Designing a minibinder against a dipteran SAC3 family protein

The starting design is a 67-residue minibinder that lays its second and third helices against a mostly helical surface of SAC3 family protein C isoform X2, from Diptera. All structures and effects on binding described here come from computer prediction, not laboratory measurement.

Target sequence, possibly a single domain: MSGFVKGVCEDLCPANEAKLRIKEKLLHYFEYKNGQKHVSGKLVKCFSRSAADKKIPRPQDMRTEACLQRCVEYLLKDIVLDTRKPFNIVYDFIFDRLRSVRQEIVMQDYNAGQTIKLMEPMIMFLCYSRYRLCEEAIDNFDPKICEQHLQECLKRALVCYDEIDIKKMNLLEIRRRIFVESLYQMFNLGSPEAMKRCFTLDDDIKSPICVGI

Starting binder: MKESKKRAINALIKKADSMDDDDELTDEELALFLIALVTKNGDNTEKERKVYDKYFEKILKLLFNDN

Folding the sequences together gives this model.
């Protein structure tokens, strides 16, 4: 398919975006060195609405698969534990930056295996955030937006799982798939589509939660 | 559903009291955590919140463990 370009950027934020955001003073608190507004630290590529409407992006403006994996790990191992700001601020930052990763999965036409490795941690993050922020005022956390993105990620992951030969999955991959499949069933109780999937899943993927529902 | 959540979270609390940071997440713990997670409400106690946070960190290890 013409229009799919593989990224070559190994930095969490491509150079052109970083230069522009530094010049325009558009860095987030977590992107400054130790929160110091005049000292840039580790920038992460933002979600871009213009990317959805535009011609093919350049390879240097897109990150490699290894870089995207490092980005997800950085966000979900380091930033998620940051206590310098309230968690809804941490969530908003991570949500935006993970959404940028999802843009690149689509723009670079990743296969099912590449996609689920990146998506599975995002699904858990959205589930945890929904729980963690459930008492927040709507101005600070909109649970419908979080749930909308969670459902989109779940459905995308299921499409990917259908493309992967289960016999080629190792035990950890199967456990992670069982986790995601179970979440889909629990969040979609009563759905005819979810019920049909529960009956057609391979016995190795079915779990007590999937079957007992 | 409220009773199912209470039973699941109470079971996780009991298991968390004896859990080492290095202990692997069992299939039973995963199932209990999923039940507790989807039956969300706004009235979590501090003890419940600590259990959710502890299992979230365990789930992240499962998701990033490519050793």
């Amino acid at each position: 398919m013409s229009g799919f370009v593989k990224g070559v950027c190994e930095d969490l934020c491509p150079a052109n975006e970083a230069k522009l955001r530094i010049k325009e003073k558009l860095l987030h608190y977590f992107e400054y060195k130790n929160g110091q507004k005049h000292v840039s630290g580790k920038l992460v590529k933002c979600f871009s609405r213009s990317a959805a409407d535009k011609k093919i992006p350049r390879p240097q403006d897109m990150r490699t698969e290894a870089c995207l994996q490092r980005c997800v790990e950085y966000l979900l191992k380091d930033i998620v534990l940051d206590t310098r700001k309230p968690f809804n601020i941490v969530y908003d930052f991570i949500f935006d930056r993970l959404r940028s990763v999802r843009q690149e999965i689509v723009m670079q036409d990743y296969n099912a295996g590449q996609t689920i490795k990146l998506m599975e941690p995002m699904i858990m993050f959205l589930c945890y955030s929904r729980y963690r922020l459930c008492e927040e005022a709507i101005d600070n956390f909109d649970p419908k937006i979080c749930e909308q993105h969670l459902q989109e990620c779940l459905k995308r992951a299921l499409v990917c799982y259908d493309e992967i030969d289960i016999k080629k999955m190792n035990l950890l991959e199967i456990r992670r798939r069982i986790f995601v499949e179970s979440l889909y069933q629990m969040f979609n109780l009563g759905s005819p589509e979810a019920m049909k999937r529960c009956f057609t899943l391979d016995d190795d993927i079915k779990s007590p939660i999937c079957v007992g529902i | 559903m409220k009773e199912s959540k209470k039973r699941a979270i109470n079971a996780l609390i009991k298991k968390a009291d004896s859990m080492d940071d290095d202990d692997e997440l069992t299939d039973e713990e995963l199932a209990l955590f999923l039940i507790a997670l989807v039956t969300k409400n706004g009235d979590n106690t501090e003890k419940e919140r600590k259990v959710y946070d502890k299992y979230f960190e365990k789930i992240l290890k499962l998701l990033f463990n490519d050793n």

On the binder's second helix, Leu30, Leu34 and Val38 cover a hydrophobic patch formed by target Phe179, Leu183, Met186 and Phe187. On its third helix, Phe56, Ile59 and Leu63 gather around target Met124. Each round mutates the template, meaning the best binder so far.

Does Asp66→Glu, in the binder's tail, compromise predicted binding relative to the starting design? No, it roughly matches it, and the template stays. Asp66 forms salt bridges with target Lys117 and Arg176, whereas the longer glutamate finds no steady partner. Binder Asp43 gains a backbone hydrogen bond to target Glu135, so the lost bridges may be either offset or of little value.

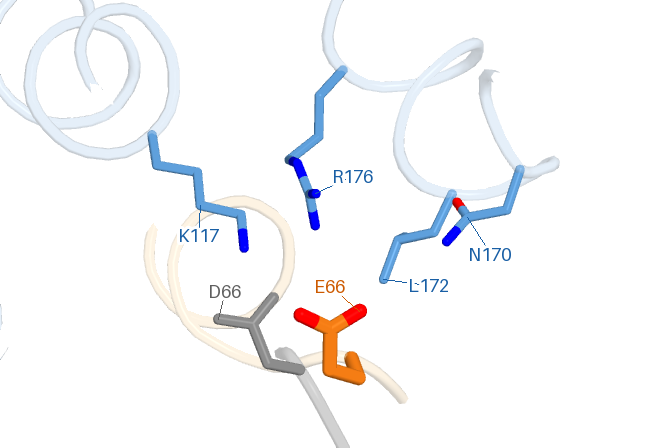
Asp66→Glu, with the old side chain gray, the new one orange, and target Lys117, Asn170, Leu172 and Arg176 blue. The close-ups each come from a single predicted structure, whose polar contacts are dashed; the description keeps to bonds found in a majority of the models.

What does Leu34→Ala, in the second helix, do to predicted affinity? It raises it, and the mutation is kept. Alanine retains leucine's contacts with target Phe179 and Leu183 and adds Ser182. Binder Leu30 now reaches target Arg175, and binder Phe33 reaches Phe179, suggesting that a smaller side chain lets the helix settle closer.

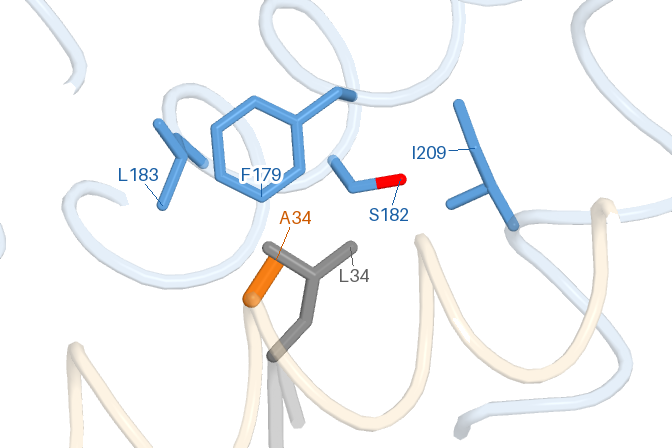
Leu34→Ala beside target Phe179, Ser182, Leu183 and Ile209.

Does the variant with Asp53→Met in the third helix and Asp66→Leu in the tail gain or lose affinity? It is predicted to lose affinity and is dropped. In the template, Asp53 hydrogen-bonds to target Tyr128 and Asp66 pairs with target Lys117. Hydrophobic replacements suit neither role, but the variant cannot be placed reliably on the target, and neither mutation can be blamed alone.

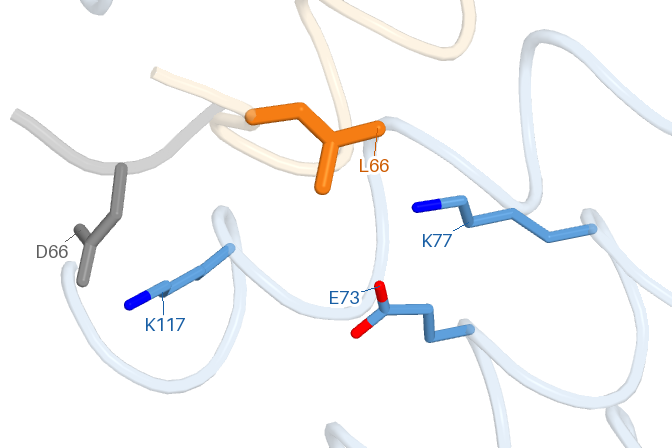
Asp66→Leu, with the variant laid onto the earlier design's pose, near target Glu73, Lys77 and Lys117.

What is the expected affinity change for Asp53→His? None to speak of, so Asp53 stays. Histidine preserves the hydrogen bond to target Tyr128, suggesting that this position does not need a negative charge. Binder Phe33 and Ala34 lose touch with target Phe179 and Ser182, respectively, at no evident cost.

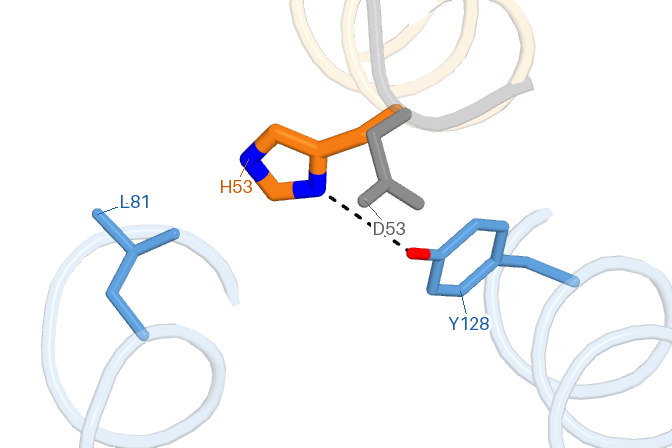
Asp53→His beside target Leu81 and Tyr128.

Does Ala31→Val, in the second helix, compromise modelled binding? No, it is a large improvement and joins the template. Alanine only grazes target Ser182, Pro208 and Ile209, while valine nestles against Pro208, Ile209 and Gly212. Its branched side chain probably fills a hydrophobic gap, outweighing the loss of a backbone hydrogen bond between binder Leu25 and target Arg175.

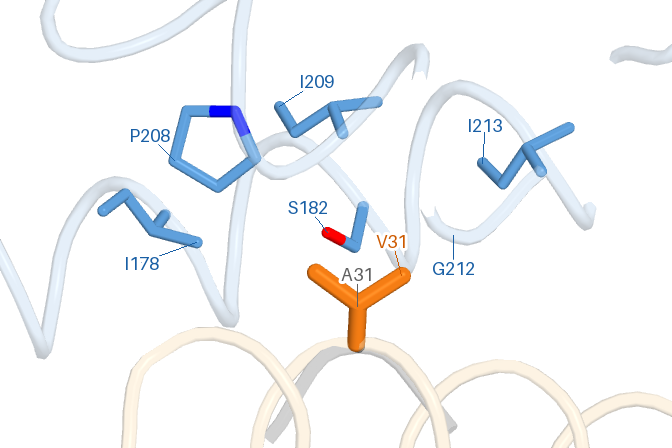
Ala31→Val among target Ser182, Pro208, Ile209 and Gly212.

What do Ile59→Val in the third helix and Asn65→Ser in the tail together do to computed affinity? They raise it, and both carry forward. Valine meets target Met124 and Phe179 as isoleucine does, and serine keeps the backbone hydrogen bond to target Arg176. These unchanged contacts do not explain the gain, and neither mutation can take the credit alone.

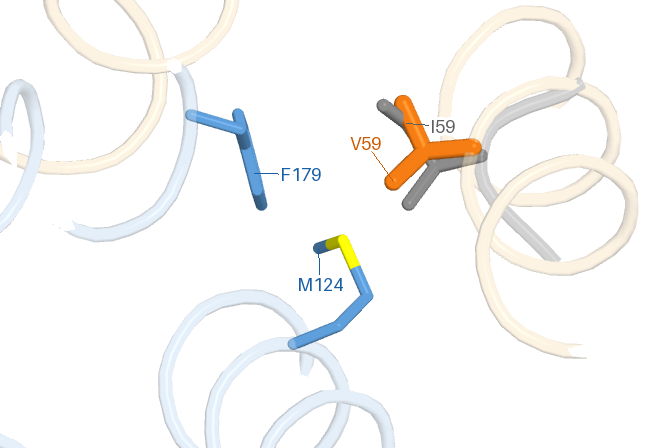
Ile59→Val beside target Met124 and Phe179.

Does the Val59→Lys variant gain or lose predicted affinity? It loses a great deal, so Val59 stays. Valine rests against the nonpolar side chains of target Met124 and Phe179, where burying a charge should be costly. That remains an inference, because the lysine variant yields no trustworthy bound arrangement.

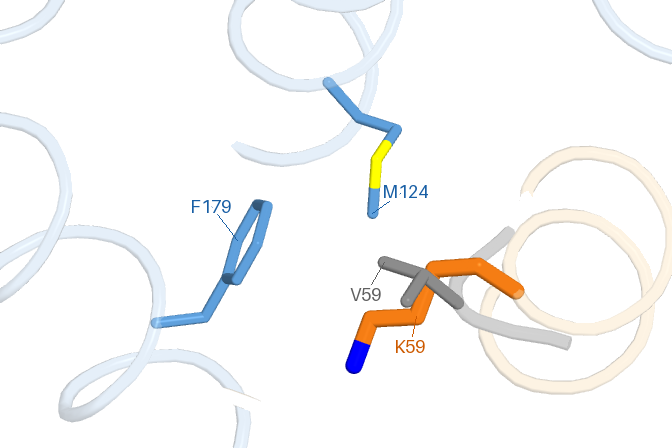
Val59→Lys beside target Met124 and Phe179.

What affinity change is expected for Tyr52→Lys, in the third helix? A decrease, and the template is unchanged. Both side chains lie against target Tyr131, but a flexible lysine probably covers that ring less well than another aromatic does. Binder Leu37 also loses contact with target Met124.

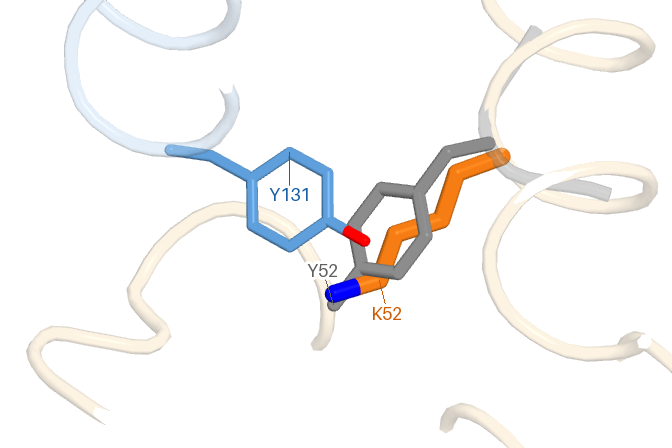
Tyr52→Lys beside target Tyr131.

Does Leu25→Val, in the loop before the second helix, compromise predicted binding? No, it improves it and is adopted. Either residue only brushes target Arg175, so local contacts do not explain the result. At the binder's far end, Asn67 gains hydrogen bonds to target Glu173 and Arg176, which may contribute.

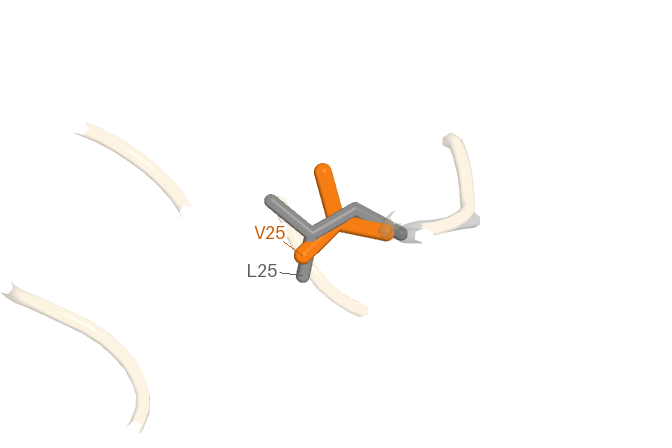
Leu25→Val, with no target residue close enough to be drawn.

What does Phe64→Tyr, at the end of the third helix, do to modelled affinity? It leaves it about the same, so Phe64 remains. Tyrosine keeps contact with target Glu73, Lys77 and Pro121 and hydrogen-bonds to the Glu73 backbone, but gives up Val72 and Leu76. Binder Lys40 gains a salt bridge to target Glu147 while the binder's tail loses hydrogen bonds, so gains and losses plausibly cancel.

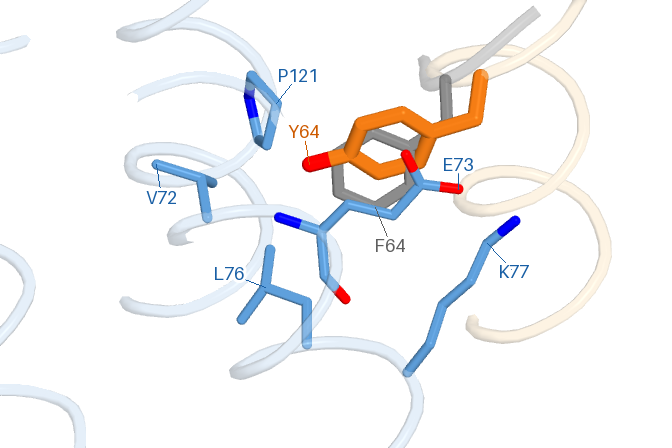
Phe64→Tyr among target Val72, Glu73, Leu76, Lys77 and Pro121.

Does the variant with Lys40→Gly, in the loop after the second helix, gain or lose affinity? It is predicted to gain affinity and becomes the template. Lys40 has no steady target partner, and glycine merely skims target Tyr131. Binder Leu63, however, gains a backbone hydrogen bond to target Lys117 and a contact with Phe179. A more flexible loop may help the helices seat themselves.

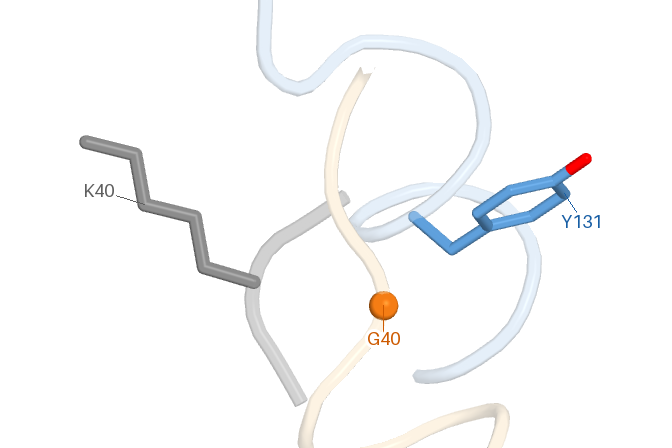
Lys40→Gly near target Tyr131, with the old binder laid onto the new pose.

What is the expected affinity change for Val31→Trp in the second helix combined with Phe56→Ile in the third? A large decrease, and neither is kept. Tryptophan reaches target Ser182, Met186 and Ile213 but leaves Pro208, while isoleucine holds target Met124 and Tyr128 but loses Val80. Contacts of binder Ile35 and Leu37 change too. Crowding at position 31, a gap at 56, or both could be responsible.

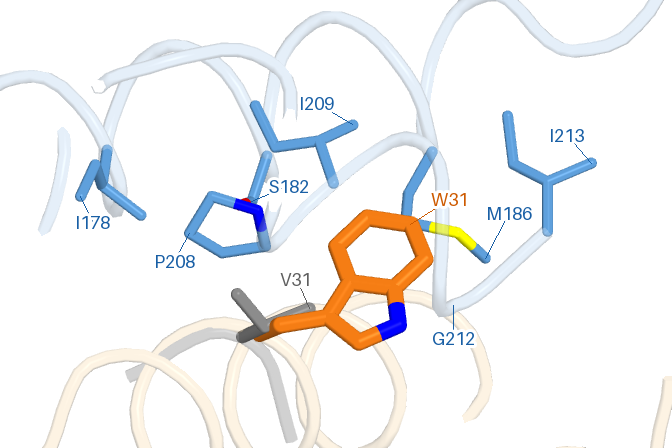
Val31→Trp among target Ser182, Met186, Pro208, Ile209, Gly212 and Ile213.

Does Leu62→Ala, in the third helix, compromise computed binding? Yes, it does, and Leu62 stays. The backbone hydrogen bond to target Arg176 survives, but alanine loses leucine's packing against Arg175 and Arg176. The long stems of these arginines apparently offer useful surface to a larger hydrophobic residue. Neighbouring binder Leu63 also loses its links to target Lys117 and Phe179.

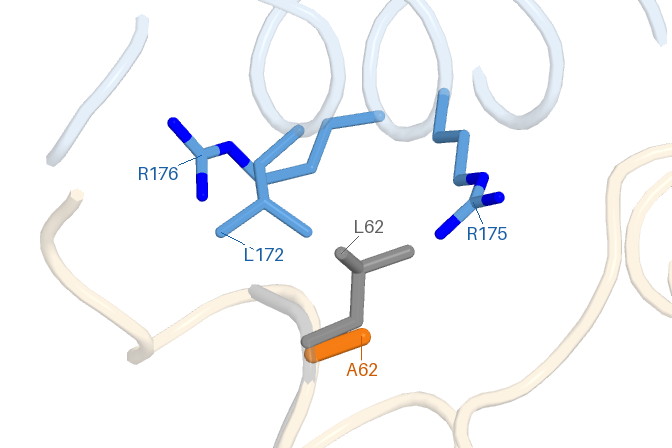
Leu62→Ala beside target Leu172, Arg175 and Arg176.

What does Asn44→Leu, in the loop before the third helix, do to predicted affinity? It lowers it sharply and is discarded. Leucine rests against target Tyr131, which asparagine hardly reaches. However, binder Leu37 and Asp53 both lose target Tyr128, and binder Phe56 loses target Val80. The new contact may come at the price of pulling the helices out of place.

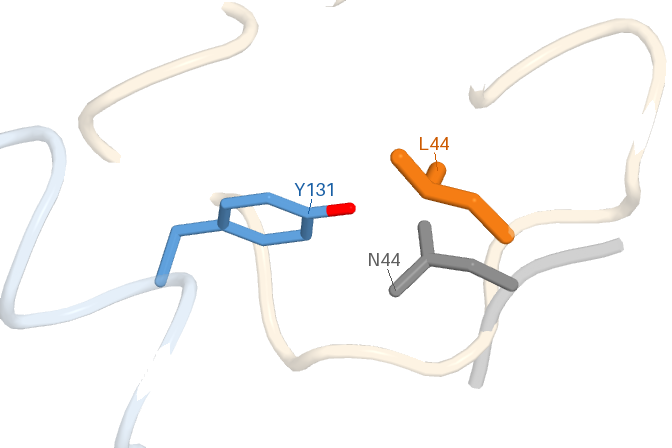
Asn44→Leu beside target Tyr131.

Does the variant with Ser65→Phe in the tail gain or lose modelled affinity? It loses affinity, so Ser65 remains. Serine makes backbone hydrogen bonds to target Lys117 and Arg176, and its side chain also bonds to Arg176. Phenylalanine makes none of these and only grazes target Leu172 and Arg176, suggesting that a bulky nonpolar ring fits this polar edge poorly.

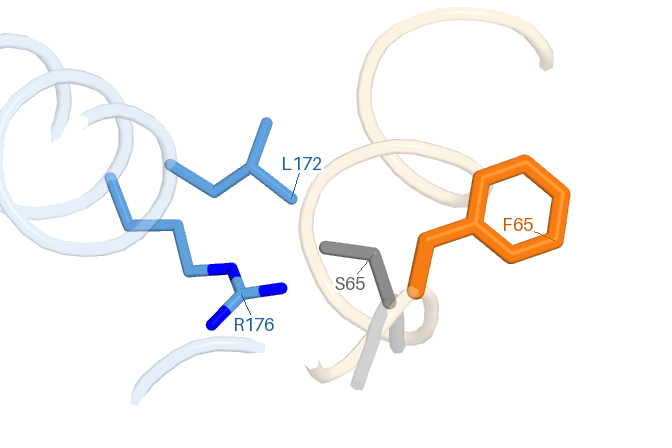
Ser65→Phe beside target Leu172 and Arg176.

The best design overall carries Leu25→Val, Ala31→Val, Leu34→Ala, Lys40→Gly, Ile59→Val and Asn65→Ser. It is predicted to bind far better than the starting design, and its interface is modelled with confidence.

Final binder: MKESKKRAINALIKKADSMDDDDEVTDEELVLFAIALVTGNGDNTEKERKVYDKYFEKVLKLLFSDN

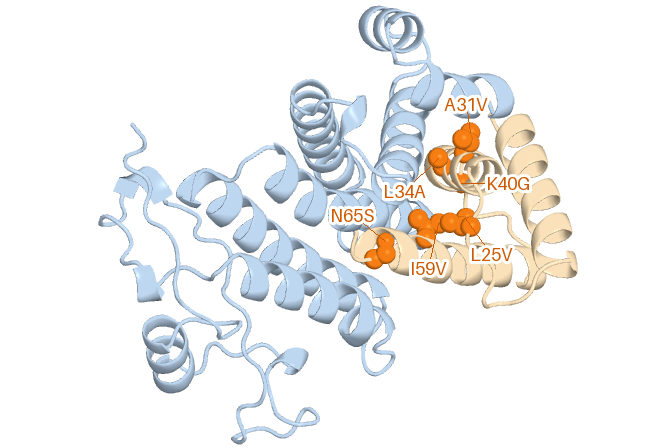
The whole final complex, with the target pale blue, the binder pale orange and side chains that differ from the start as orange spheres.

Against this target, the predictions favor two binder helices with hydrophobic side chains of well-matched size. On the second helix, they favor valine at 31 against target Pro208, Ile209 and Gly212, and a small alanine at 34 against target Phe179, Ser182 and Leu183, flanked by binder Leu30, Leu37 and Val38. On the third, binder Phe56, Val59, Leu60 and Leu63 surround target Met124, with an aromatic at 52 facing target Tyr131, leucine at 62 along target Arg175 and Arg176, and phenylalanine or tyrosine at 64 beside target Pro121.

Around that core, the predictions favor a binder with a hydrogen-bonding residue at 53 for target Tyr128, a small polar residue at 65 for target Lys117 and Arg176, and Val25, Gly40 and Asn44 in its loops. They disfavor lysine at 52 or 59, alanine at 62, leucine at 44 and phenylalanine at 65. They also disfavor tryptophan at 31 with isoleucine at 56, and hydrophobic residues at both 53 and 66, though these are judged only as pairs.